# Reading a Nanobody Interface on a Sel1 Repeat Protein

The target is a Sel1 repeat family protein from Halomonas andesensis; the sequence shown may be one domain of it.

Target sequence: MRIKMESLKNILLKIYISLTSFNRYTSEEYGHKAYNNKNYELAADMLFIPAENGDIQSQITLGIMYENGQGVPQNHAEAAKWYKKAAVQGSSNGQFYLSLLYKSGLGVPFSPTMAYVLESLSAAQGHKIACKNRNLSLEKLERNQVSEGQKITLSWHVGEDFPTCSDFNHFEE

Starting nanobody sequence: QVQLVESGGGLVQAGGSLRLSCAASGFVFSHFDMYWYRQAPGKEREWVAAISYGGSHTEYADSVKGRFTISRDNAKNTVYLQMNSLKPEDTAVYYCYVSLDNEYWGQGTQVTVSA

Co-folded model of the target and the binder:
């Protein structure tokens, strides 16, 4: 039984690889259909290549799958990695979801300053929940944290990585 | 393909209530924040309400706070807007909205509030 199941998985994987070499939209589309049908292992398998190639929706889906342990073991660091890839591309959702991880210290070091940066970037694109969170962050942060966060926010451009906590972290403790 | 289909609009007297629905398809609904916007004749489209992907966080425009409630049912891929204590100034076409890789809008549903 197990050997037969592994052989079937290998055949399906070969068909999948052949199809994705043929049409990138087909792989993403089927991956999200698999997710919607709760076939999470297949969804993860089908979404990795589109996500690595920069597809934002695939990156967000993989991020959430790692955050919740759907088809993959739960891993907040992996979730943050995928949200960051989307955030770097300017995704307001990727920026918002990554900010929540920074605010909780799950998968990334706790950093209210980085959360404020990501909330500000997301809010500037019209993300209304990020806007509320940015205003709450502004009320809670020390004035030098606000100043540093605004400097990072104003100098950031799509495609750039984000500073690490070691770059400015004397304010987070 | 991404589709957002609003329903539940209509004519209602001031002080009345309506419940709007937006059925979503073509994306993983439970992973994305959902929004309601509206557009009155001759005015720009304005934001009304937002709800987080899990449903735990909501935000409202000041003009509707305390009167409108946004909710979602991730099992049915549907977002709702409960509109209470309606005023003539709430008259507009109401749109469901999601931001993915692009911005996606529904076709809209007309809400008309008579004095």
């Amino acid at each position: 039984m197990r050997i037969k199941m592994e052989s079937l998985k290998n055949i399906l994987l070969k068909i999948y690889i052949s199809l994705t070499s043929f049409n990138r939209y087909t792989s993403e589309e089927y991956g999200h259909k698999a997710y919607n049908n709760k076939n999470y292992e297949l969804a993860a398998d089908m979404l990795f290549i589109p996500a690595e190639n920069g597809d934002i929706q695939s990156q967000i889906t993989l991020g959430i799958m790692y955050e919740n342990g759907q088809g993959v073991p739960q891993n907040h660091a992996e979730a943050a990695k995928w949200y960051k890839k989307a955030a770097v591309q300017g995704s307001s959702n990727g920026q918002f979801y990554l900010s929540l991880l920074y605010k909780s210290g799950l998968g990334v070091p706790f950093s209210p300053t980085m959360a404020y940066v990501l909330e500000s970037l997301s809010a500037a694109q019209g993300h209304k929940i990020a806007c509320k969170n940015r205003n709450l962050s502004l009320e809670k942060l020390e004035r030098n944290q606000v100043s540093e966060g605004q400097k990072i926010t104003l100098s950031w451009h799509v495609g750039e990585d984000f500073p690490t906590c070691s770059d400015f972290n004397h304010f987070e403790e | 393909q991404v589709q957002l289909v609003e329903s539940g609009g209509g004519l209602v007297q001031a002080g009345g209530s309506l419940r709007l629905s937006c059925a979503a398809s073509g994306f993983v609904f439970s992973h994305f924040d959902m929004y309601w916007y509206r557009q009155a004749p001759g005015k720009e489209r304005e934001w009304v309400a937002a709800i987080s992907y899990g449903g735990s966080h909501t935000e409202y425009a000041d003009s509707v706070k305390g009167r409108f409630t946004i909710s979602r049912d991730n099992a049915k891929n549907t977002v709702y807007l409960q509109m209470n204590s309606l005023k003539p100034e709430d008259t507009a076409v109401y749109y469901c909205y999601v931001s993915l890789d692009n911005e996606y809008w529904g076709q809209g549903t007309q809400v008309t509030v008579s004095a």

Every structure and every outcome below is a structure prediction model's reading of the interface, not a laboratory finding. Residues are numbered sequentially along each chain shown.

## The middle of CDR1, facing His127 and Lys128

The first variant makes two substitutions in the starting nanobody, Tyr35 to Phe in CDR1 and Tyr53 to Ile in CDR2. Together they are predicted to be highly damaging, so the starting design remains the current lead. There, the binder's Tyr35 lies against the target's Lys128 and its Tyr53 against the target's Tyr97. In the variant the model cannot settle on a way of docking the two proteins, so no new contacts can be compared. Losing the aromatic ring at position 53 may contribute, but the pair does not show which change matters.

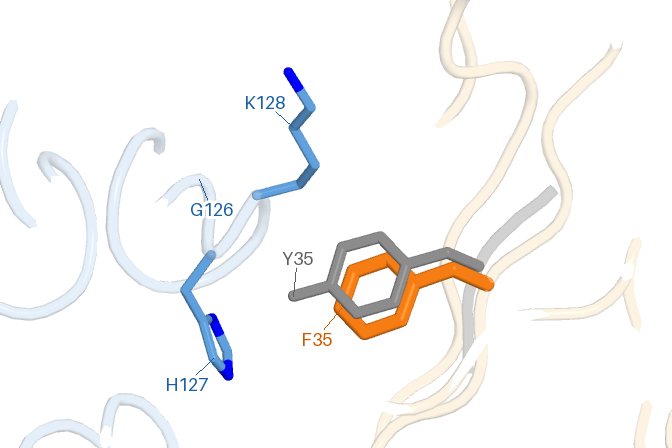
Tyr35 to Phe in the binder, with the old side chain in gray, the new one in orange, and the target's Gly126, His127 and Lys128 in blue. Each close-up shows one of several predicted models, with close polar atoms joined by dashes; the text goes by what most predictions agree on, which may be fewer bonds.

Next, Asp33 in CDR1 is replaced: Asp33 to Tyr. This substitution is predicted to impair binding severely, and the current lead stands. Asp33 hydrogen-bonds to the target's His127, and with Tyr in its place the predicted complex loses its definition. A likely reason is that Tyr brings bulk where a small, negatively charged side chain had been.

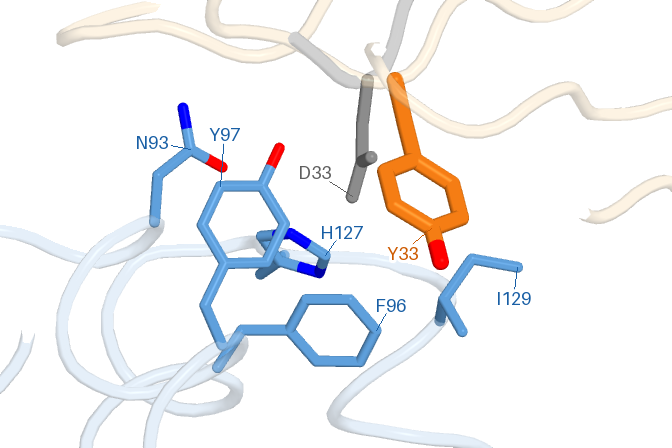
Asp33 to Tyr in the binder, beside the target's Asn93, Phe96, Tyr97, His127 and Ile129.

The third variant returns to position 35 with Tyr35 to Trp. It too is predicted to be highly damaging, and the lead does not change. Tyr35 rests on the target's Lys128; the Trp version gives no dependable placement from which to read contacts. Trp is larger than Tyr and lacks its hydroxyl, so excess size is a plausible cause, though not a proven one.

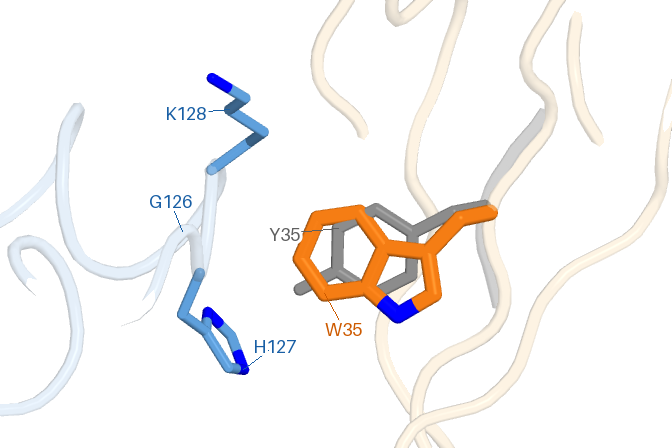
Tyr35 to Trp in the binder, near the target's Gly126, His127 and Lys128.

## CDR1 from His32 across to Lys128

At the start of CDR1, the substitution is Val28 to Ile. It is predicted to be advantageous, and this variant becomes the current lead. Val28 touches the target's His32 and Tyr35; Ile28 keeps both and adds Thr61. The slightly larger nonpolar side chain probably helps by covering more of this patch.

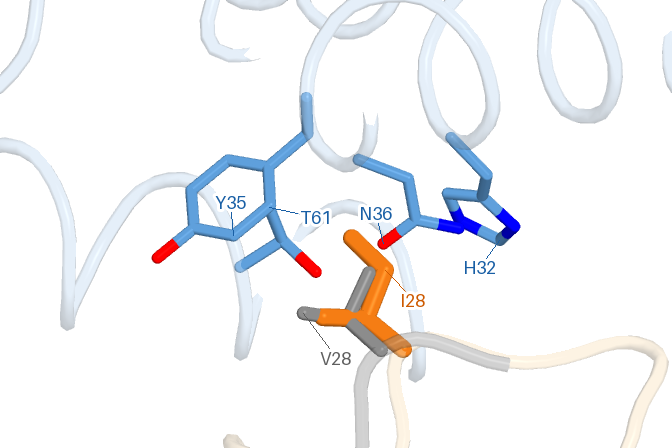
Val28 to Ile in the binder, with the target's His32, Tyr35, Asn36 and Thr61.

Position 33 is then changed again, this time Asp33 to His. Binding is predicted to be impaired severely, and the lead is kept. The original Asp33 hydrogen-bonds to the target's His127, whereas the His33 variant has no reliably predicted arrangement. His can form hydrogen bonds too, so the loss of negative charge beside a target histidine is a reasonable suspect.

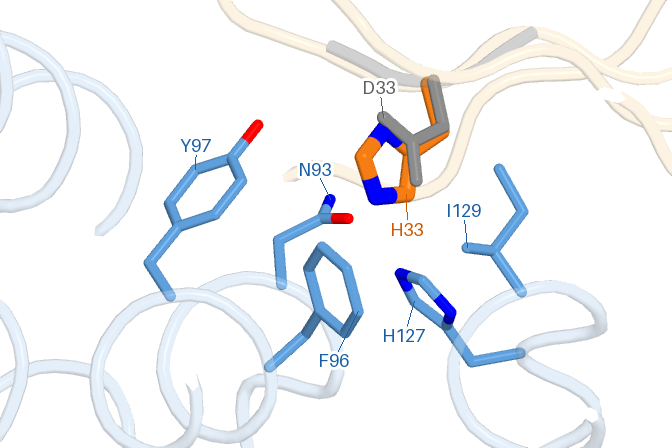
Asp33 to His in the binder, with the target's Asn93, Phe96, Tyr97, His127 and Ile129.

Tyr35 to Phe now reappears, paired with Asp101 to Gly in CDR3. The pair is predicted to improve binding, and it is carried forward. Tyr35 had hydrogen-bonded to the backbone of the target's Lys128 and lain against that residue; Phe35 instead lies against His127. Residue 101 has only marginal contact with the target before and after. Elsewhere, the binder's Asp33 gains a hydrogen bond to Tyr97 and contact with His127, while Ala50 reaches Ile129. These gains may outweigh the lost hydrogen bond, but the two substitutions cannot be credited separately. The result does show that Phe35 is acceptable in this setting.

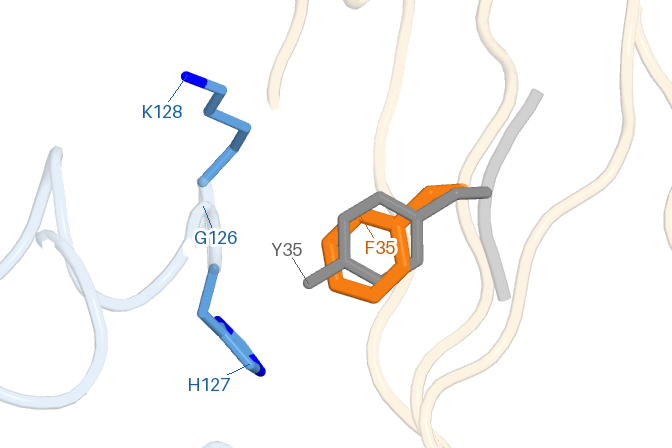
Tyr35 to Phe in the binder, with the target's Gly126, His127 and Lys128.

## Where CDR1 and CDR3 meet the target's helices

The next variant joins Asp33 to Ser in CDR1 with Ser99 to Asn in CDR3. The combination is predicted to be highly damaging, leaving the current lead in place. In that lead, Asp33 hydrogen-bonds to the target's Tyr97 and His127 and lies against both, while the backbone of Ser99 hydrogen-bonds to Asn93. None of this can be traced in the variant, whose docking is left unresolved. Ser33 is small and polar but uncharged, so the missing negative charge may again matter; the share due to Asn99 is unknown.

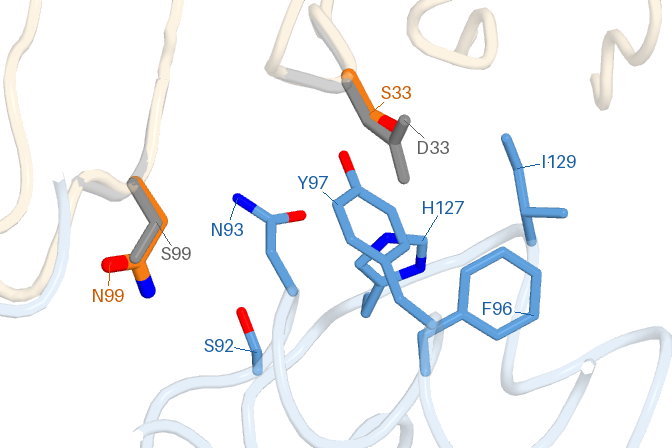
Asp33 to Ser and Ser99 to Asn, laid onto the earlier design's pose, with the target's Ser92, Asn93, Phe96, Tyr97, His127 and Ile129.

Phe27, at the edge of CDR1, is changed to Leu. The model predicts a severe loss of binding, and the lead is retained. This is surprising from the contacts alone, because Phe27 only grazes the target's Gln57. Leu is nonpolar but not aromatic, which suggests that the ring itself is useful here, perhaps more for the loop than for the target.

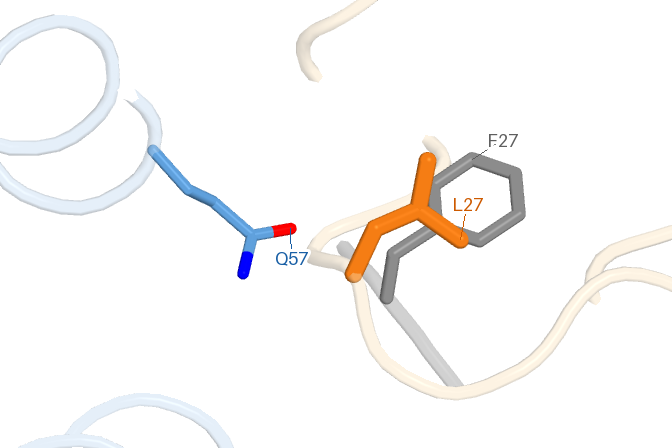
Phe27 to Leu in the binder, near the target's Gln57.

In CDR3, Ser99 to Lys follows. It is predicted to be highly damaging, and the lead remains as it was. The contact at stake is the hydrogen bond from Ser99's backbone to the target's Asn93, and the Lys variant offers no trustworthy pose in which to look for it. A long, positively charged side chain probably suits this spot poorly.

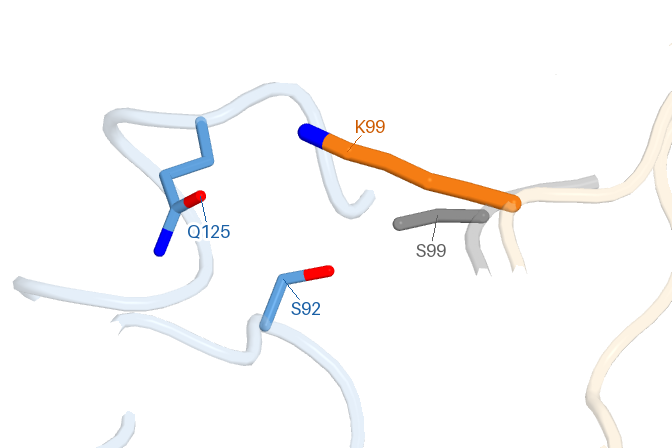
Ser99 to Lys in the binder, with the target's Ser92 and Gln125.

## The edge of CDR1 at His32 and Tyr35

Two substitutions come next, Ile28 to Leu in CDR1 and Gly54 to Asn in CDR2. This variant is predicted to improve binding and becomes the current lead. Leu28 touches the same target residues as Ile28 did: His32, Tyr35 and Thr61. Residue 54 has no lasting contact with the target either way. The listed contacts therefore do not explain the gain or show which substitution brings it.

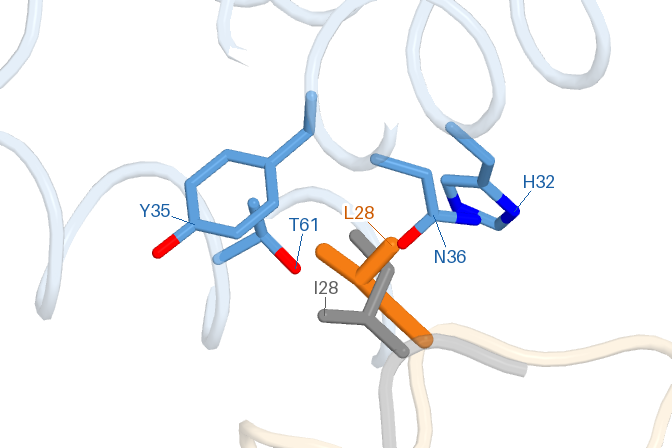
Ile28 to Leu in the binder, with the target's His32, Tyr35, Asn36 and Thr61.

Leu28 to Thr is then tried with Gly101 to Asp, which restores the original CDR3 residue. The pair is predicted to be tolerated, with essentially no change, and the existing lead is kept. Thr28 gives up contact with the target's Thr61 but hydrogen-bonds to His32 and still touches Tyr35. Asp101 stays at the margin, near Ile56 and Gln57, and the backbone of Asp33 gains a hydrogen bond to Tyr97. Polar gains may be offsetting the smaller nonpolar contact.

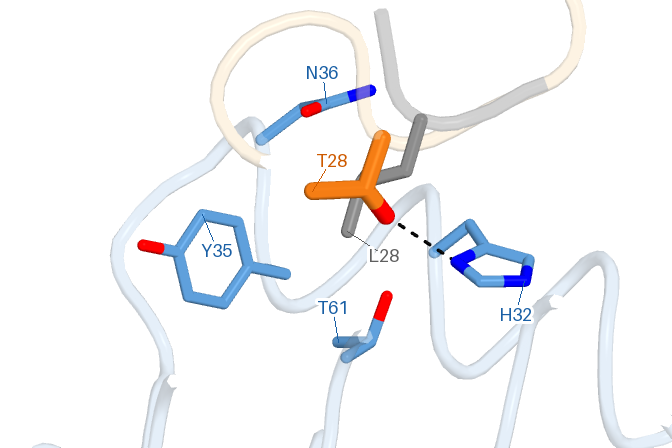
Leu28 to Thr in the binder, with the target's His32, Tyr35, Asn36 and Thr61.

## CDR3 at Ser92, and CDR2 at Ile129

Position 99 is revisited with Ser99 to Asp. The substitution is predicted to be advantageous, and the variant is carried forward. The backbone hydrogen bond to the target's Asn93 survives, and the Asp side chain adds one to Ser92. That extra polar contact, made by a compact side chain, is the likeliest source of the improvement.

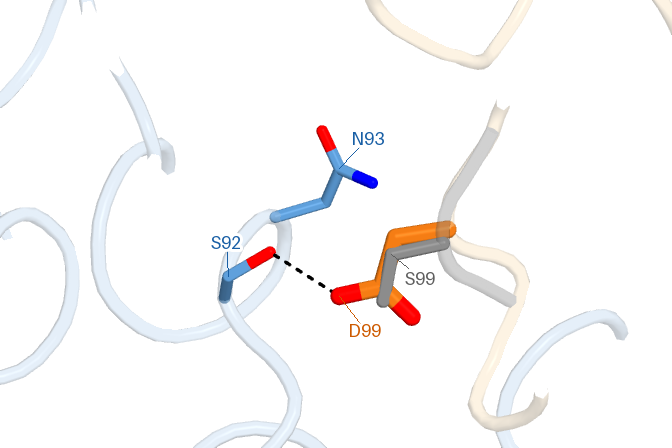
Ser99 to Asp in the binder, with the target's Ser92 and Asn93.

His57 to Thr in CDR2 is combined with Glu103 to Lys in CDR3. Together they are predicted to improve binding, and the variant becomes the current lead. Yet the contacts point the other way: His57 had lain against the target's Ile129, Thr57 only brushes it, and the binder's Glu59 loses its salt bridge with Lys132. Lys103 adds just a marginal contact with Gln125. The gain is left unexplained, and neither substitution can claim it.

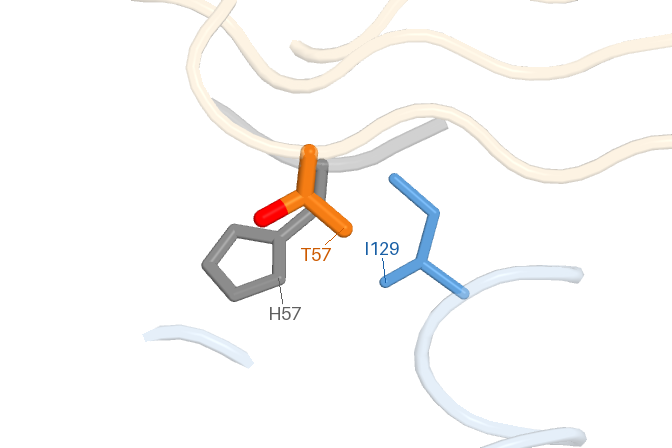
His57 to Thr in the binder, beside the target's Ile129.

Two CDR2 substitutions follow, Ile51 to Leu and Tyr53 to Leu. The pair is predicted to impair binding, though the complex can still be modelled, and the lead holds. Tyr53 touches the target's Ile64 and Tyr97, while Leu53 keeps only Tyr97. Residue 51 is marginal to Ile129 in both versions. Backbone hydrogen bonds from His31 and Asp33 to Tyr97 also disappear. Loss of the broad aromatic side chain at 53 is a plausible cause, but the pairing leaves some doubt.

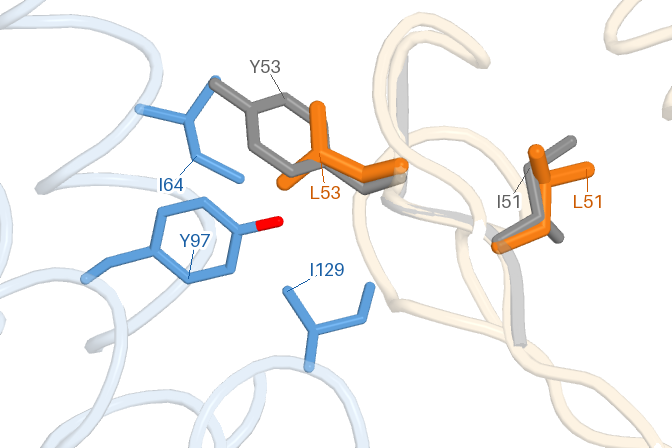
Tyr53 to Leu and Ile51 to Leu in the binder, with the target's Ile64, Tyr97 and Ile129.

## The flank of CDR1 and the tip of CDR3

Phe27 is now changed to Trp. This is predicted to be tolerated, with no meaningful difference, so the lead is unchanged. Phe27 grazes the target's Gln57; Trp27 grazes Gln57 and His32. Keeping an aromatic ring seems to be enough here, and the slight extra contact brings no clear benefit.

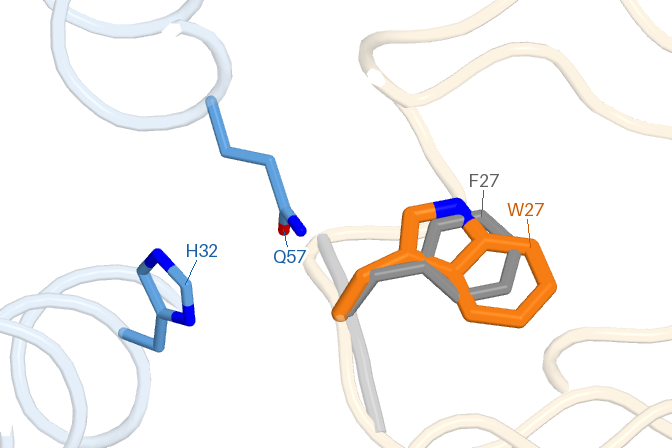
Phe27 to Trp in the binder, with the target's His32 and Gln57.

Another variant pairs Ser52 to Lys in CDR2 with Asp99 to Tyr in CDR3. It is predicted to be highly damaging, and the current lead stays. Ser52 is only marginal to the target's Ile129, but Asp99 hydrogen-bonds to Ser92 through its side chain and to Asn93 through its backbone. The variant yields no settled complex in which either bond could be checked. Replacing a small charged side chain with a bulky aromatic one may be the main fault, though Lys52 could share it.

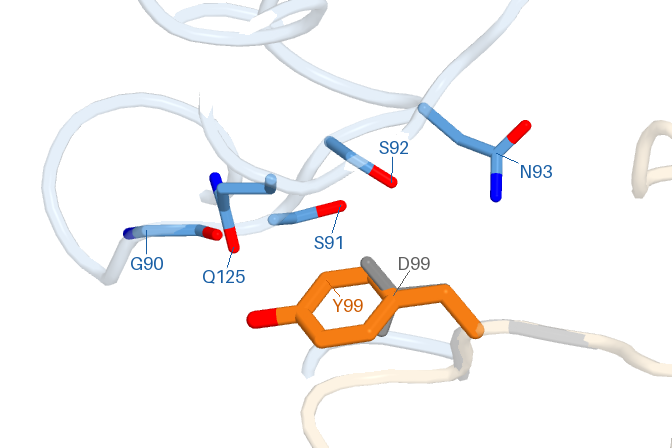
Asp99 to Tyr in the binder, laid onto the earlier design's pose, with the target's Gly90, Ser91, Ser92, Asn93 and Gln125.

## The final design

The overall best is the variant that introduced Thr57 and Lys103. It is predicted to bind far better than the starting nanobody, with a confidently modelled interface. Relative to the start it carries Leu28, Phe35, Asn54, Thr57, Asp99, Gly101 and Lys103.

Final nanobody sequence: QVQLVESGGGLVQAGGSLRLSCAASGFLFSHFDMFWYRQAPGKEREWVAAISYNGSTTEYADSVKGRFTISRDNAKNTVYLQMNSLKPEDTAVYYCYVDLGNKYWGQGTQVTVSA

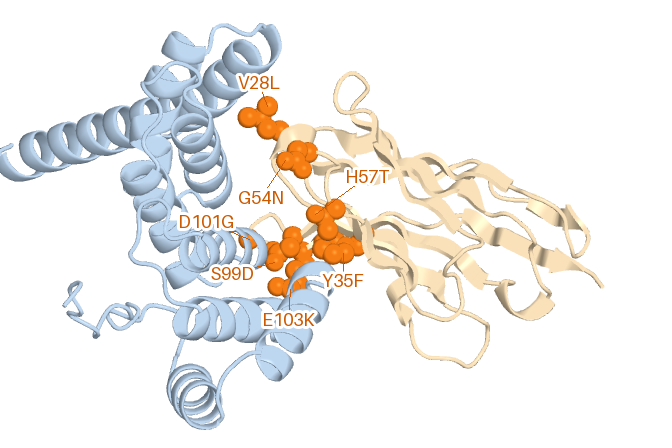
The whole final complex, with the target in pale blue, the binder in pale orange, and the side chains that differ from the start as orange spheres.

## What this target wants from a binder

The predictions favor a nonpolar side chain at position 28, against the target's His32, Tyr35 and Thr61. Ile improves on Val; Leu does well alongside Asn54, and Thr holds level alongside Asp101. At position 27 they favor an aromatic ring, Phe or Trp, over Leu.

Position 33 is the most demanding. Asp meets Tyr97 and His127, and every variant without it fares far worse, although Ser was tested only together with Asn99. At position 35, Phe works beside Gly101, while Trp is best avoided. Tyr53 appears worth keeping against Ile64 and Tyr97, with some doubt, since both of its replacements came with other substitutions.

At position 99, the predictions favor a compact, negatively charged Asp facing Ser92 and Asn93. Lys is to be avoided there, and probably Tyr. Finally, contact counting has limits: the gain seen with Thr57 and Lys103 comes despite a lost salt bridge, so a visible contact is a clue to predicted binding rather than a guarantee of it.